Shaping a nanobody against a RelE/ParE family toxin

The target is a RelE/ParE family toxin from a type II toxin-antitoxin system.

Target sequence: MSQIRYNNTTNWKIIYFSESVQQEILVMPAGFLARYLRYSDRMEVFGPDLGMPHTRAMGEGLFELRLKATEGIARVFYCTVDGKKIVVLHQFIKKTGKTPSREFETARRRMREVKKNANTQRT

Starting nanobody: QVQLQESGGGLVQPGGSLRLSCIASGRVSSIDLQGWFRQVPGKERTFVSGILLGTGTKYYVNSVKGRFTISRDRAKNTVYLQMNSLKPEDTAVYYCAAFDDDGDFDYWGQGTQVTVSS

Folding the sequences together gives this model.
């Protein structure tokens, strides 16, 4: 049975682009996973923008969660849609100092798909 | 300080069930996330299931979804992992883990062996 949340304001809800995206996050090394789960819990209360150094707004509703642990550096991309929903789009473990353009493009493509679906449901 | 004590491991045949328990003691009010990891010799610990203590949100790796259920008895400071339909691939040392809400500390139990063998 799910526990009822207490909140004086409406909570944000975290959902995933796909089950595959959620599972890829859950198999990250423990240090990344623990930080992800904690920050996602804070985002449910405080919203998508926790501020630097933890999150970075990328424009057009795209956000980057920054995970630093002894295992290295990982990034999680997410966006917002109407109704206080945060959609987790993509993750990767950083092997260089630069985010490869393909990781960005994957996140942006999925964001467009998610926002197109949300607009269709409004009509 | 937080101390974790696992119990409930053992030997079971394929298709069987076990229930793992993790009792937390010490300064438990600062813990906001608990979970279970497992380790096969020669490999790193991997996530199995977790629960956010504030919201009750539960997480499972795909290989255990539908077979394992995590739960919590808040009054007893105990987190459970009900493991059903066990497979030989579930054989591992299972570790309870807890994470402080400050984000800087993690706590681990000493582990409990689960062996699934015909």

Residues are numbered sequentially along each chain, not by an antibody scheme. All structures and binding effects here are computed, not measured, and may be mistaken.

The starting binder rests against a helical part of the target. Its framework residues Phe37 and Phe47 cover target Ala30, Leu26 and Leu33, while its Asn62 hydrogen-bonds to target Gln23. From the CDR loops, binder Leu33, Leu52, Tyr59 and Phe99 gather around target Ala34 and Leu37. Target Arg38 forms a salt bridge with binder Asp32 and a backbone hydrogen bond with binder Asp100. This design is the first lead.

Round 1. Aspartate in place of Phe99, in CDR3, is predicted to be very harmful. The phenylalanine lies against target Ala34, whereas the variant finds no reliable binding position. A small charged group is probably a poor cover for this nonpolar spot.

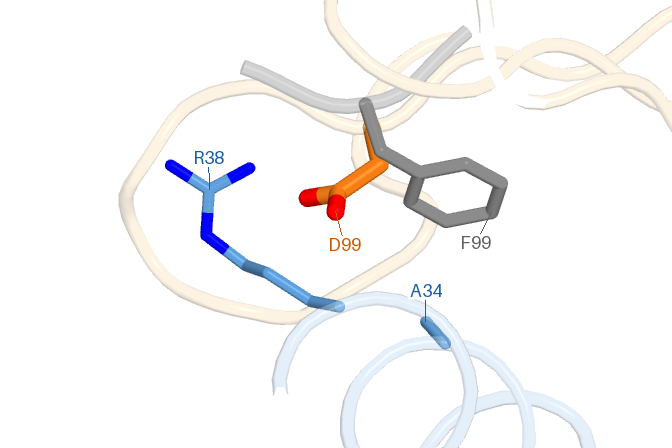
Aspartate in place of binder Phe99, with the old side chain gray, the new one orange, and target Ala34 and Arg38 blue. Each close-up shows one of several predicted models, with close polar atoms joined by dashes; only those that persist from model to model count as bonds in the text.

Round 2. Valine in place of Leu53 in CDR2, with alanine in place of Gly103 in CDR3, scores far below the current lead. Leu53 has no lasting target contact, and Gly103 only grazes target Arg35 and Arg38, yet the variant cannot be placed with confidence. The contacts do not explain so large a loss.

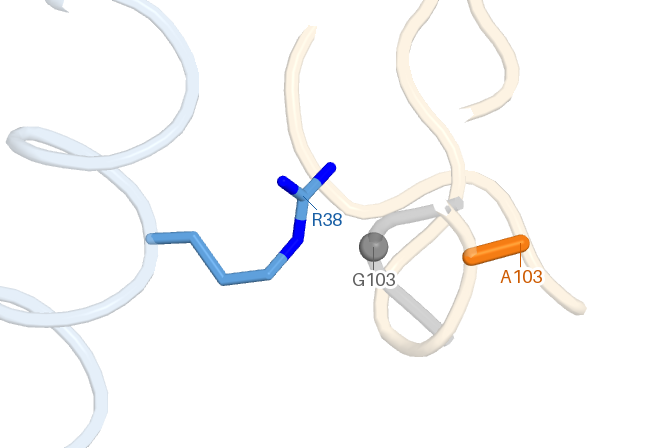
Alanine in place of binder Gly103, overlaid on the earlier design's pose near target Arg38.

Round 3. Arginine in place of Leu53 and aspartate in place of Gly103 are together expected to reduce affinity sharply. Again no dependable pose emerges, although an acid might seem suited to the nearby target arginines. The loops may need leucine or glycine for their shape, but neither position is tested alone.

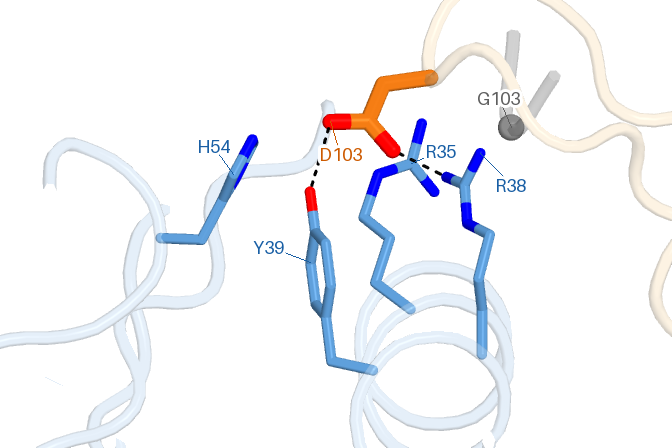
Aspartate in place of binder Gly103, with target Arg35, Arg38, Tyr39 and His54.

Round 4. Methionine in place of Leu52 in CDR2, with tryptophan in place of Asp106 in CDR3, is predicted to be very helpful. Met52 keeps the leucine's contacts with target Leu37 and Asp41. Where Asp106 makes no consistent contact, tryptophan covers target Ala30 and Ala34 and hydrogen-bonds to the Ala30 backbone. The binder shifts, its Asp104 gaining a salt bridge to target Arg35 and its Asp100 losing the bond to target Arg38. A broad ring plausibly suits the flat alanine surface, though the credit belongs to the pair. Both changes are carried forward.

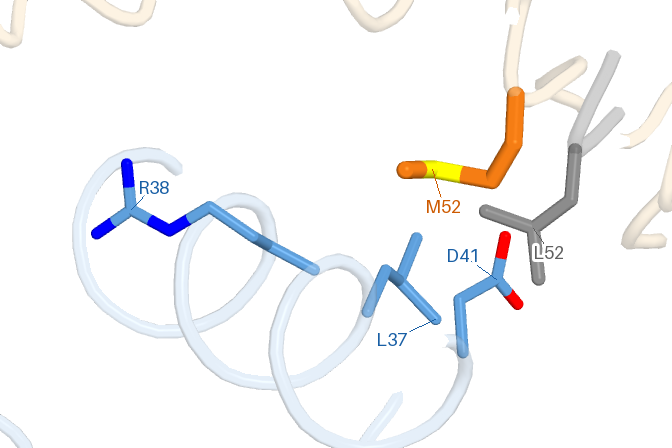
Methionine in place of binder Leu52, with target Leu37, Arg38 and Asp41.

Round 5. With aspartate in place of Thr57 and arginine in place of Tyr59, both in CDR2, the design scores far below the current lead. Thr57 brushes target Asp41 and Glu44, and Tyr59 rests on target Leu37; the variant has no trustworthy pose. An acid facing acids, a charge beside leucine, or both could be responsible.

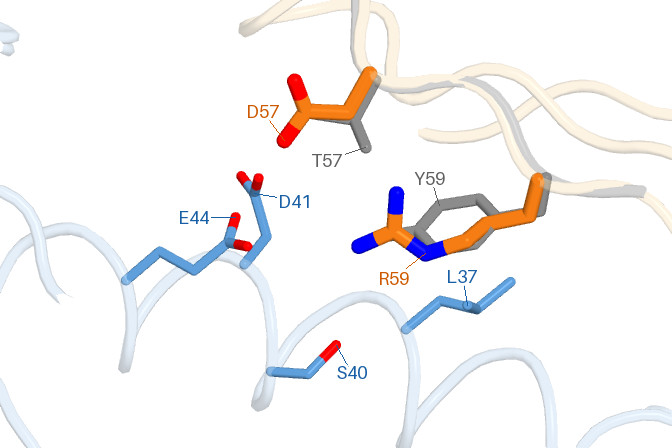
Arginine in place of binder Tyr59 and aspartate in place of Thr57, with target Leu37, Ser40, Asp41 and Glu44.

Round 6. Asparagine in place of Thr57, with glutamate in place of Asp101 in CDR3, is expected to enhance affinity greatly. Asn57 turns a glancing contact into hydrogen bonds with target Asp41 and Glu44, as an amide can donate to carboxylates without repelling them. At binder position 101, contact and a salt bridge with target Arg38 give way to a bridge with target Arg42. The variant becomes the current lead.

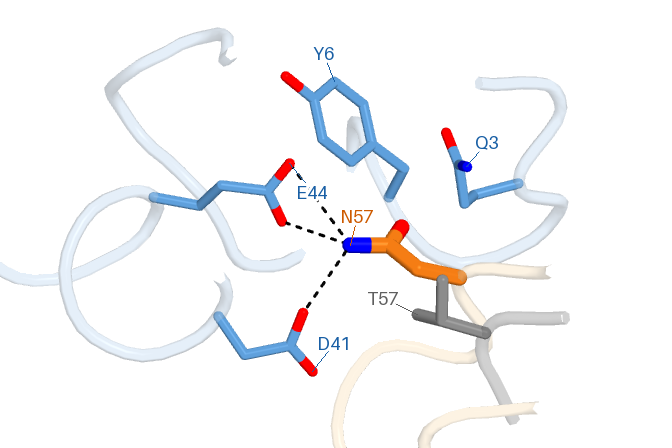
Asparagine in place of binder Thr57, with target Gln3, Tyr6, Asp41 and Glu44.

Round 7. Aspartate in place of Glu101 is predicted to be harmless, scoring level with the current lead. The shorter acid pairs with target Arg38 as well as Arg42, so either length appears to serve. Because this undoes half of round 6 without loss, that gain can be traced mainly to binder Asn57. Glu101 stays.

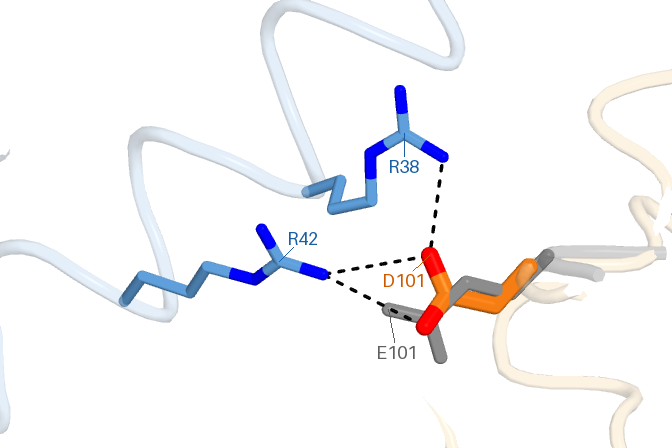
Aspartate in place of binder Glu101, with target Arg38 and Arg42.

Round 8. Aspartate in place of both Leu53 and Asn57 is expected to reduce affinity. Binder position 53 loses only a faint touch on target Arg5. At position 57, hydrogen bonds are traded for a negative charge close to target Asp41 and Glu44. Repulsion is a likely cause, consistent with round 5, although removing Leu53 may also matter.

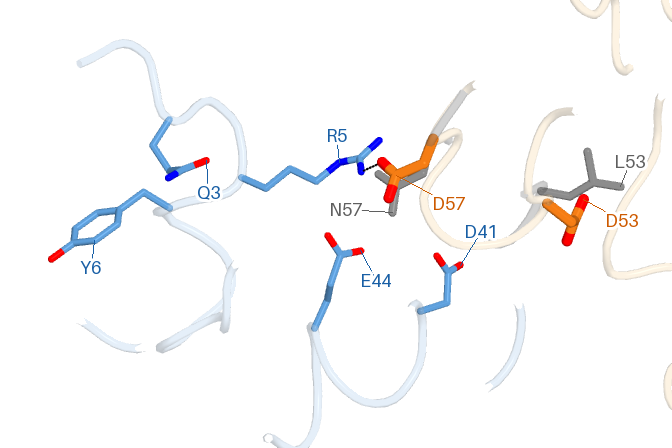
Aspartate in place of binder Asn57 and Leu53, with target Gln3, Arg5, Tyr6, Asp41 and Glu44.

Round 9. Leucine in place of Thr55, in CDR2, scores above the current lead. Threonine touches and hydrogen-bonds to target Asp41; leucine gives up the bond but spreads across target Asp41, Glu44 and Val45. Even acidic residues have nonpolar carbons, and covering these along with the valine seems worth more than the bond. Leu55 is kept.

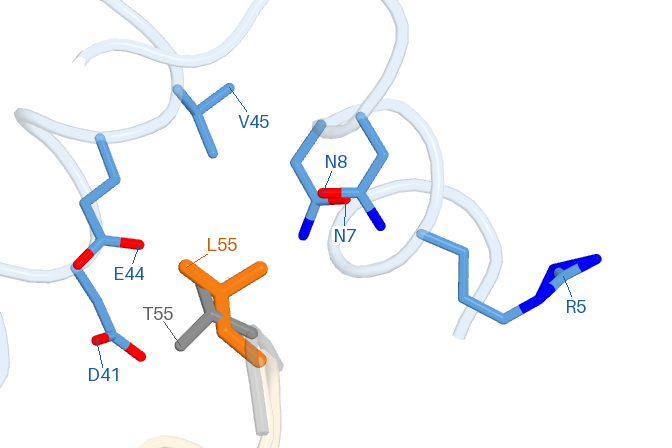
Leucine in place of binder Thr55, with target Arg5, Asn7, Asn8, Asp41, Glu44 and Val45.

Round 10. Leucine in place of Asp104, in CDR3, leaves predicted affinity about the same. The aspartate lies against target Arg35, makes a backbone hydrogen bond with it and pairs with target Arg38, while leucine only skims both. These interactions may be worth little net, since they compete with water. Asp104 remains.

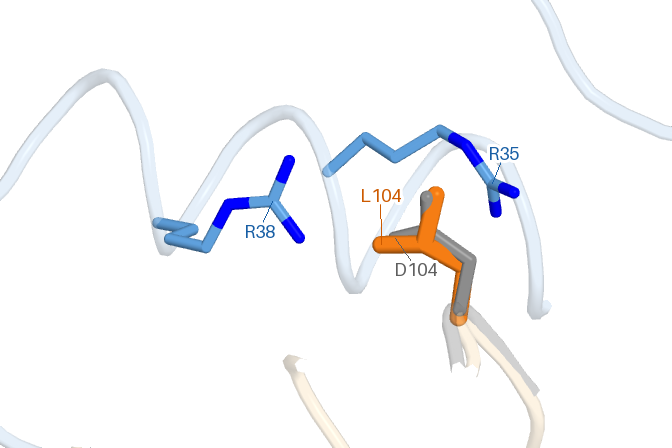
Leucine in place of binder Asp104, with target Arg35 and Arg38.

Round 11. Aspartate in place of Gly54 and tyrosine in place of Asn57, both in CDR2, are predicted to be very harmful together. Gly54 has no regular target contact, Asn57 bonds to target Asp41 and Glu44, and the variant settles into no convincing pose. The ring may be too bulky, or the added acid unwelcome near an acidic patch.

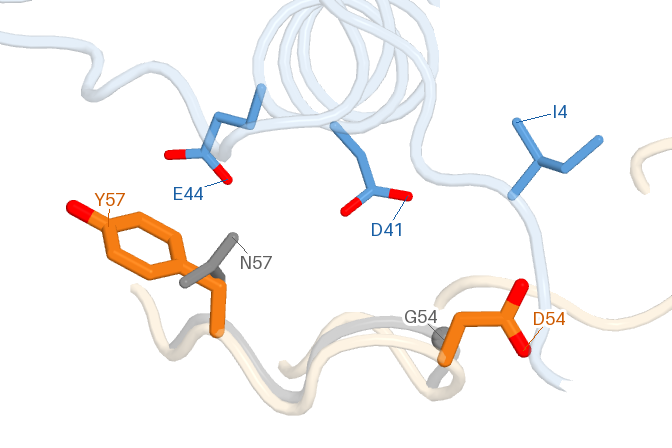
Tyrosine in place of binder Asn57 and aspartate in place of Gly54, with target Ile4, Asp41 and Glu44.

Round 12. Asparagine in place of Gly54 scores on a par with the current lead. Unlike glycine, it reaches target Gln3 and Tyr6, and binder Leu55 now touches target Thr10. Glycine is thus apparently not essential here, but the added contacts bring no clear benefit, and the change is dropped.

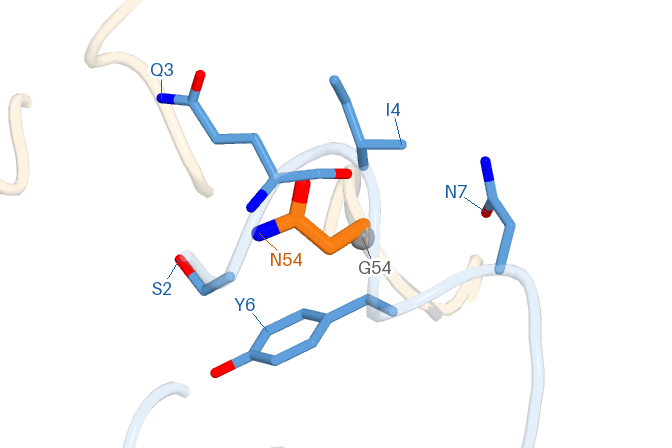
Asparagine in place of binder Gly54, with target Ser2, Gln3, Ile4, Tyr6 and Asn7.

Round 13. A design with histidine in place of Leu55 and tryptophan in place of Glu101 scores below the current lead. His55 meets target Thr10 and hydrogen-bonds to target Asp41, but leaves Glu44 and Val45. Trp101 still lies on target Arg38 but cannot form the salt bridge to Arg42. Either loss could account for the decline.

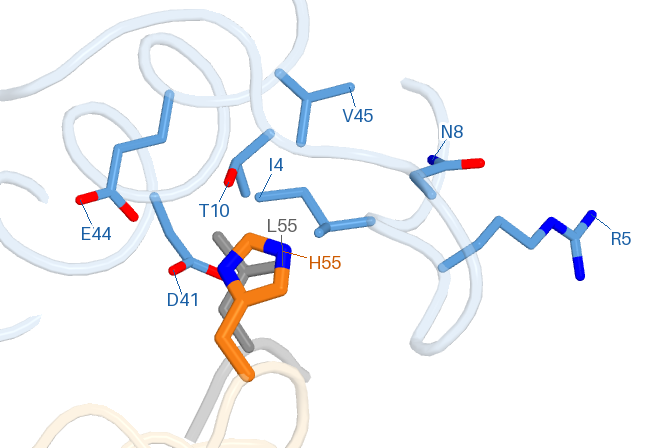
Histidine in place of binder Leu55, with target Ile4, Arg5, Asn8, Thr10, Asp41, Glu44 and Val45.

Round 14. Lysine in place of Asn57 is predicted to be harmless but no improvement. Hydrogen bonds to both target acids are exchanged for contact and a salt bridge with Glu44 alone. Binder Leu55 also slips off that glutamate, and binder Asn62 no longer leans on target Glu19. Gains and losses seem to cancel, and Asn57 stays.

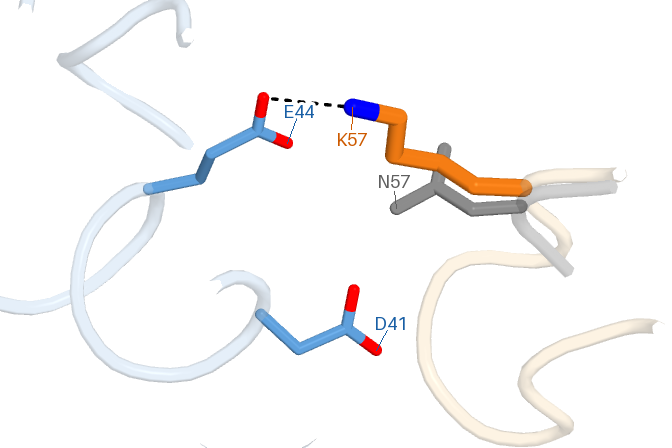
Lysine in place of binder Asn57, with target Asp41 and Glu44.

Round 15. Glutamine in place of both Asp32 in CDR1 and Phe99 is expected to reduce affinity. Gln32 touches target Arg38 without the former salt bridge. Gln99 still meets target Ala34 and adds a hydrogen bond to Arg38. That bond presumably cannot repay the lost charge pair, the lost ring, or both.

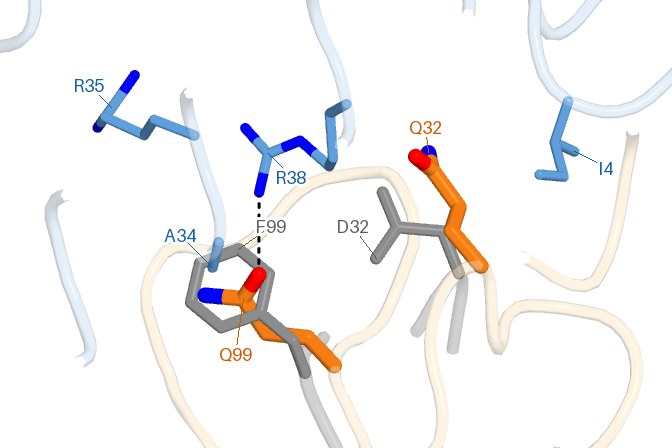
Glutamine in place of binder Phe99 and Asp32, with target Ile4, Ala34, Arg35 and Arg38.

Round 16. Aspartate in place of Tyr59, with glutamate in place of Asp100 in CDR3, scores far below the current lead. Tyrosine spans target Leu26 and Leu37, whereas aspartate reaches only Leu26. Either acid at binder position 100 merely grazes target Arg38. Binder Phe99 gains contact with that arginine, but binder Tyr60 loses its backbone bond to target Gln23, and binder Asn62 lets go of target Glu19. Losing the tyrosine is the likelier cause, though it is not isolated.

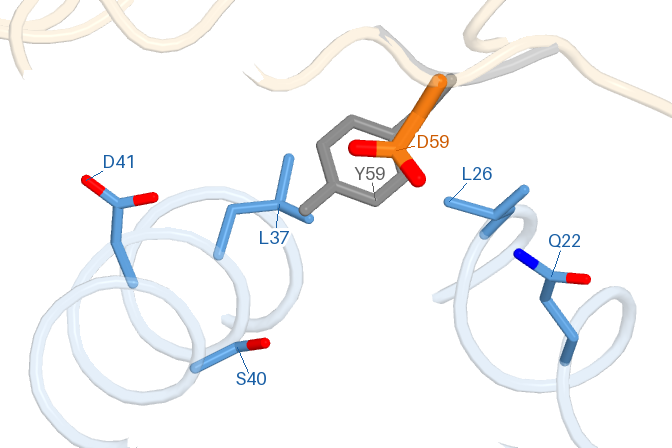
Aspartate in place of binder Tyr59, with target Gln22, Leu26, Leu37, Ser40 and Asp41.

The best design overall comes from round 9 and carries Met52, Leu55, Asn57, Glu101 and Trp106. It scores far above the start, and its interface is predicted with confidence.

Final nanobody: QVQLQESGGGLVQPGGSLRLSCIASGRVSSIDLQGWFRQVPGKERTFVSGIMLGLGNKYYVNSVKGRFTISRDRAKNTVYLQMNSLKPEDTAVYYCAAFDEDGDFWYWGQGTQVTVSS

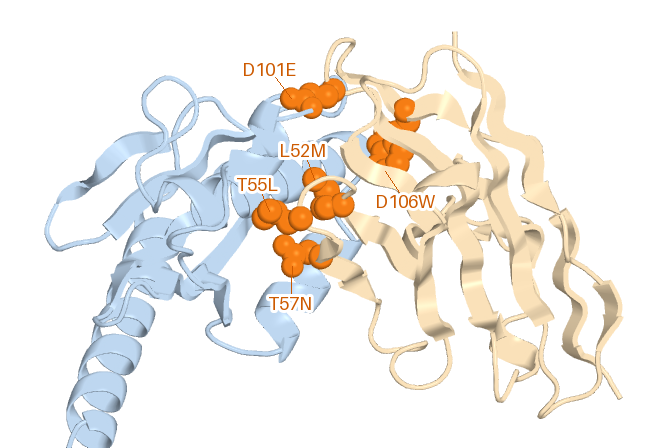
The whole final complex, with the target pale blue, the binder pale orange, and side chains that differ from the start as orange spheres.

The predictions favor a nonpolar center over target Leu26, Ala30, Leu33, Ala34 and Leu37, supplied by binder Leu33, Phe37, Phe47, Met52, Tyr59, Phe99 and Trp106. Large aromatic side chains appear to suit binder positions 59, 99 and 106. Near target Asp41, Glu44 and Val45, they favor leucine at binder position 55 and a hydrogen-bond donor at 57, either asparagine or lysine. Target Arg38 and Arg42 appear to want acids at binder positions 32 and 101, while the acid at 104 is dispensable. Binder Tyr60, Asn62 and Lys65 complete the modelled interface at target Glu19 and Gln23, though none is varied.

The predictions weigh against charge at binder positions 59 and 99 and against an acid at 57. They also suggest caution with tyrosine at 57 and with replacing binder Leu53 or Gly103, although of all these unfavorable changes only aspartate at 99 is tested on its own.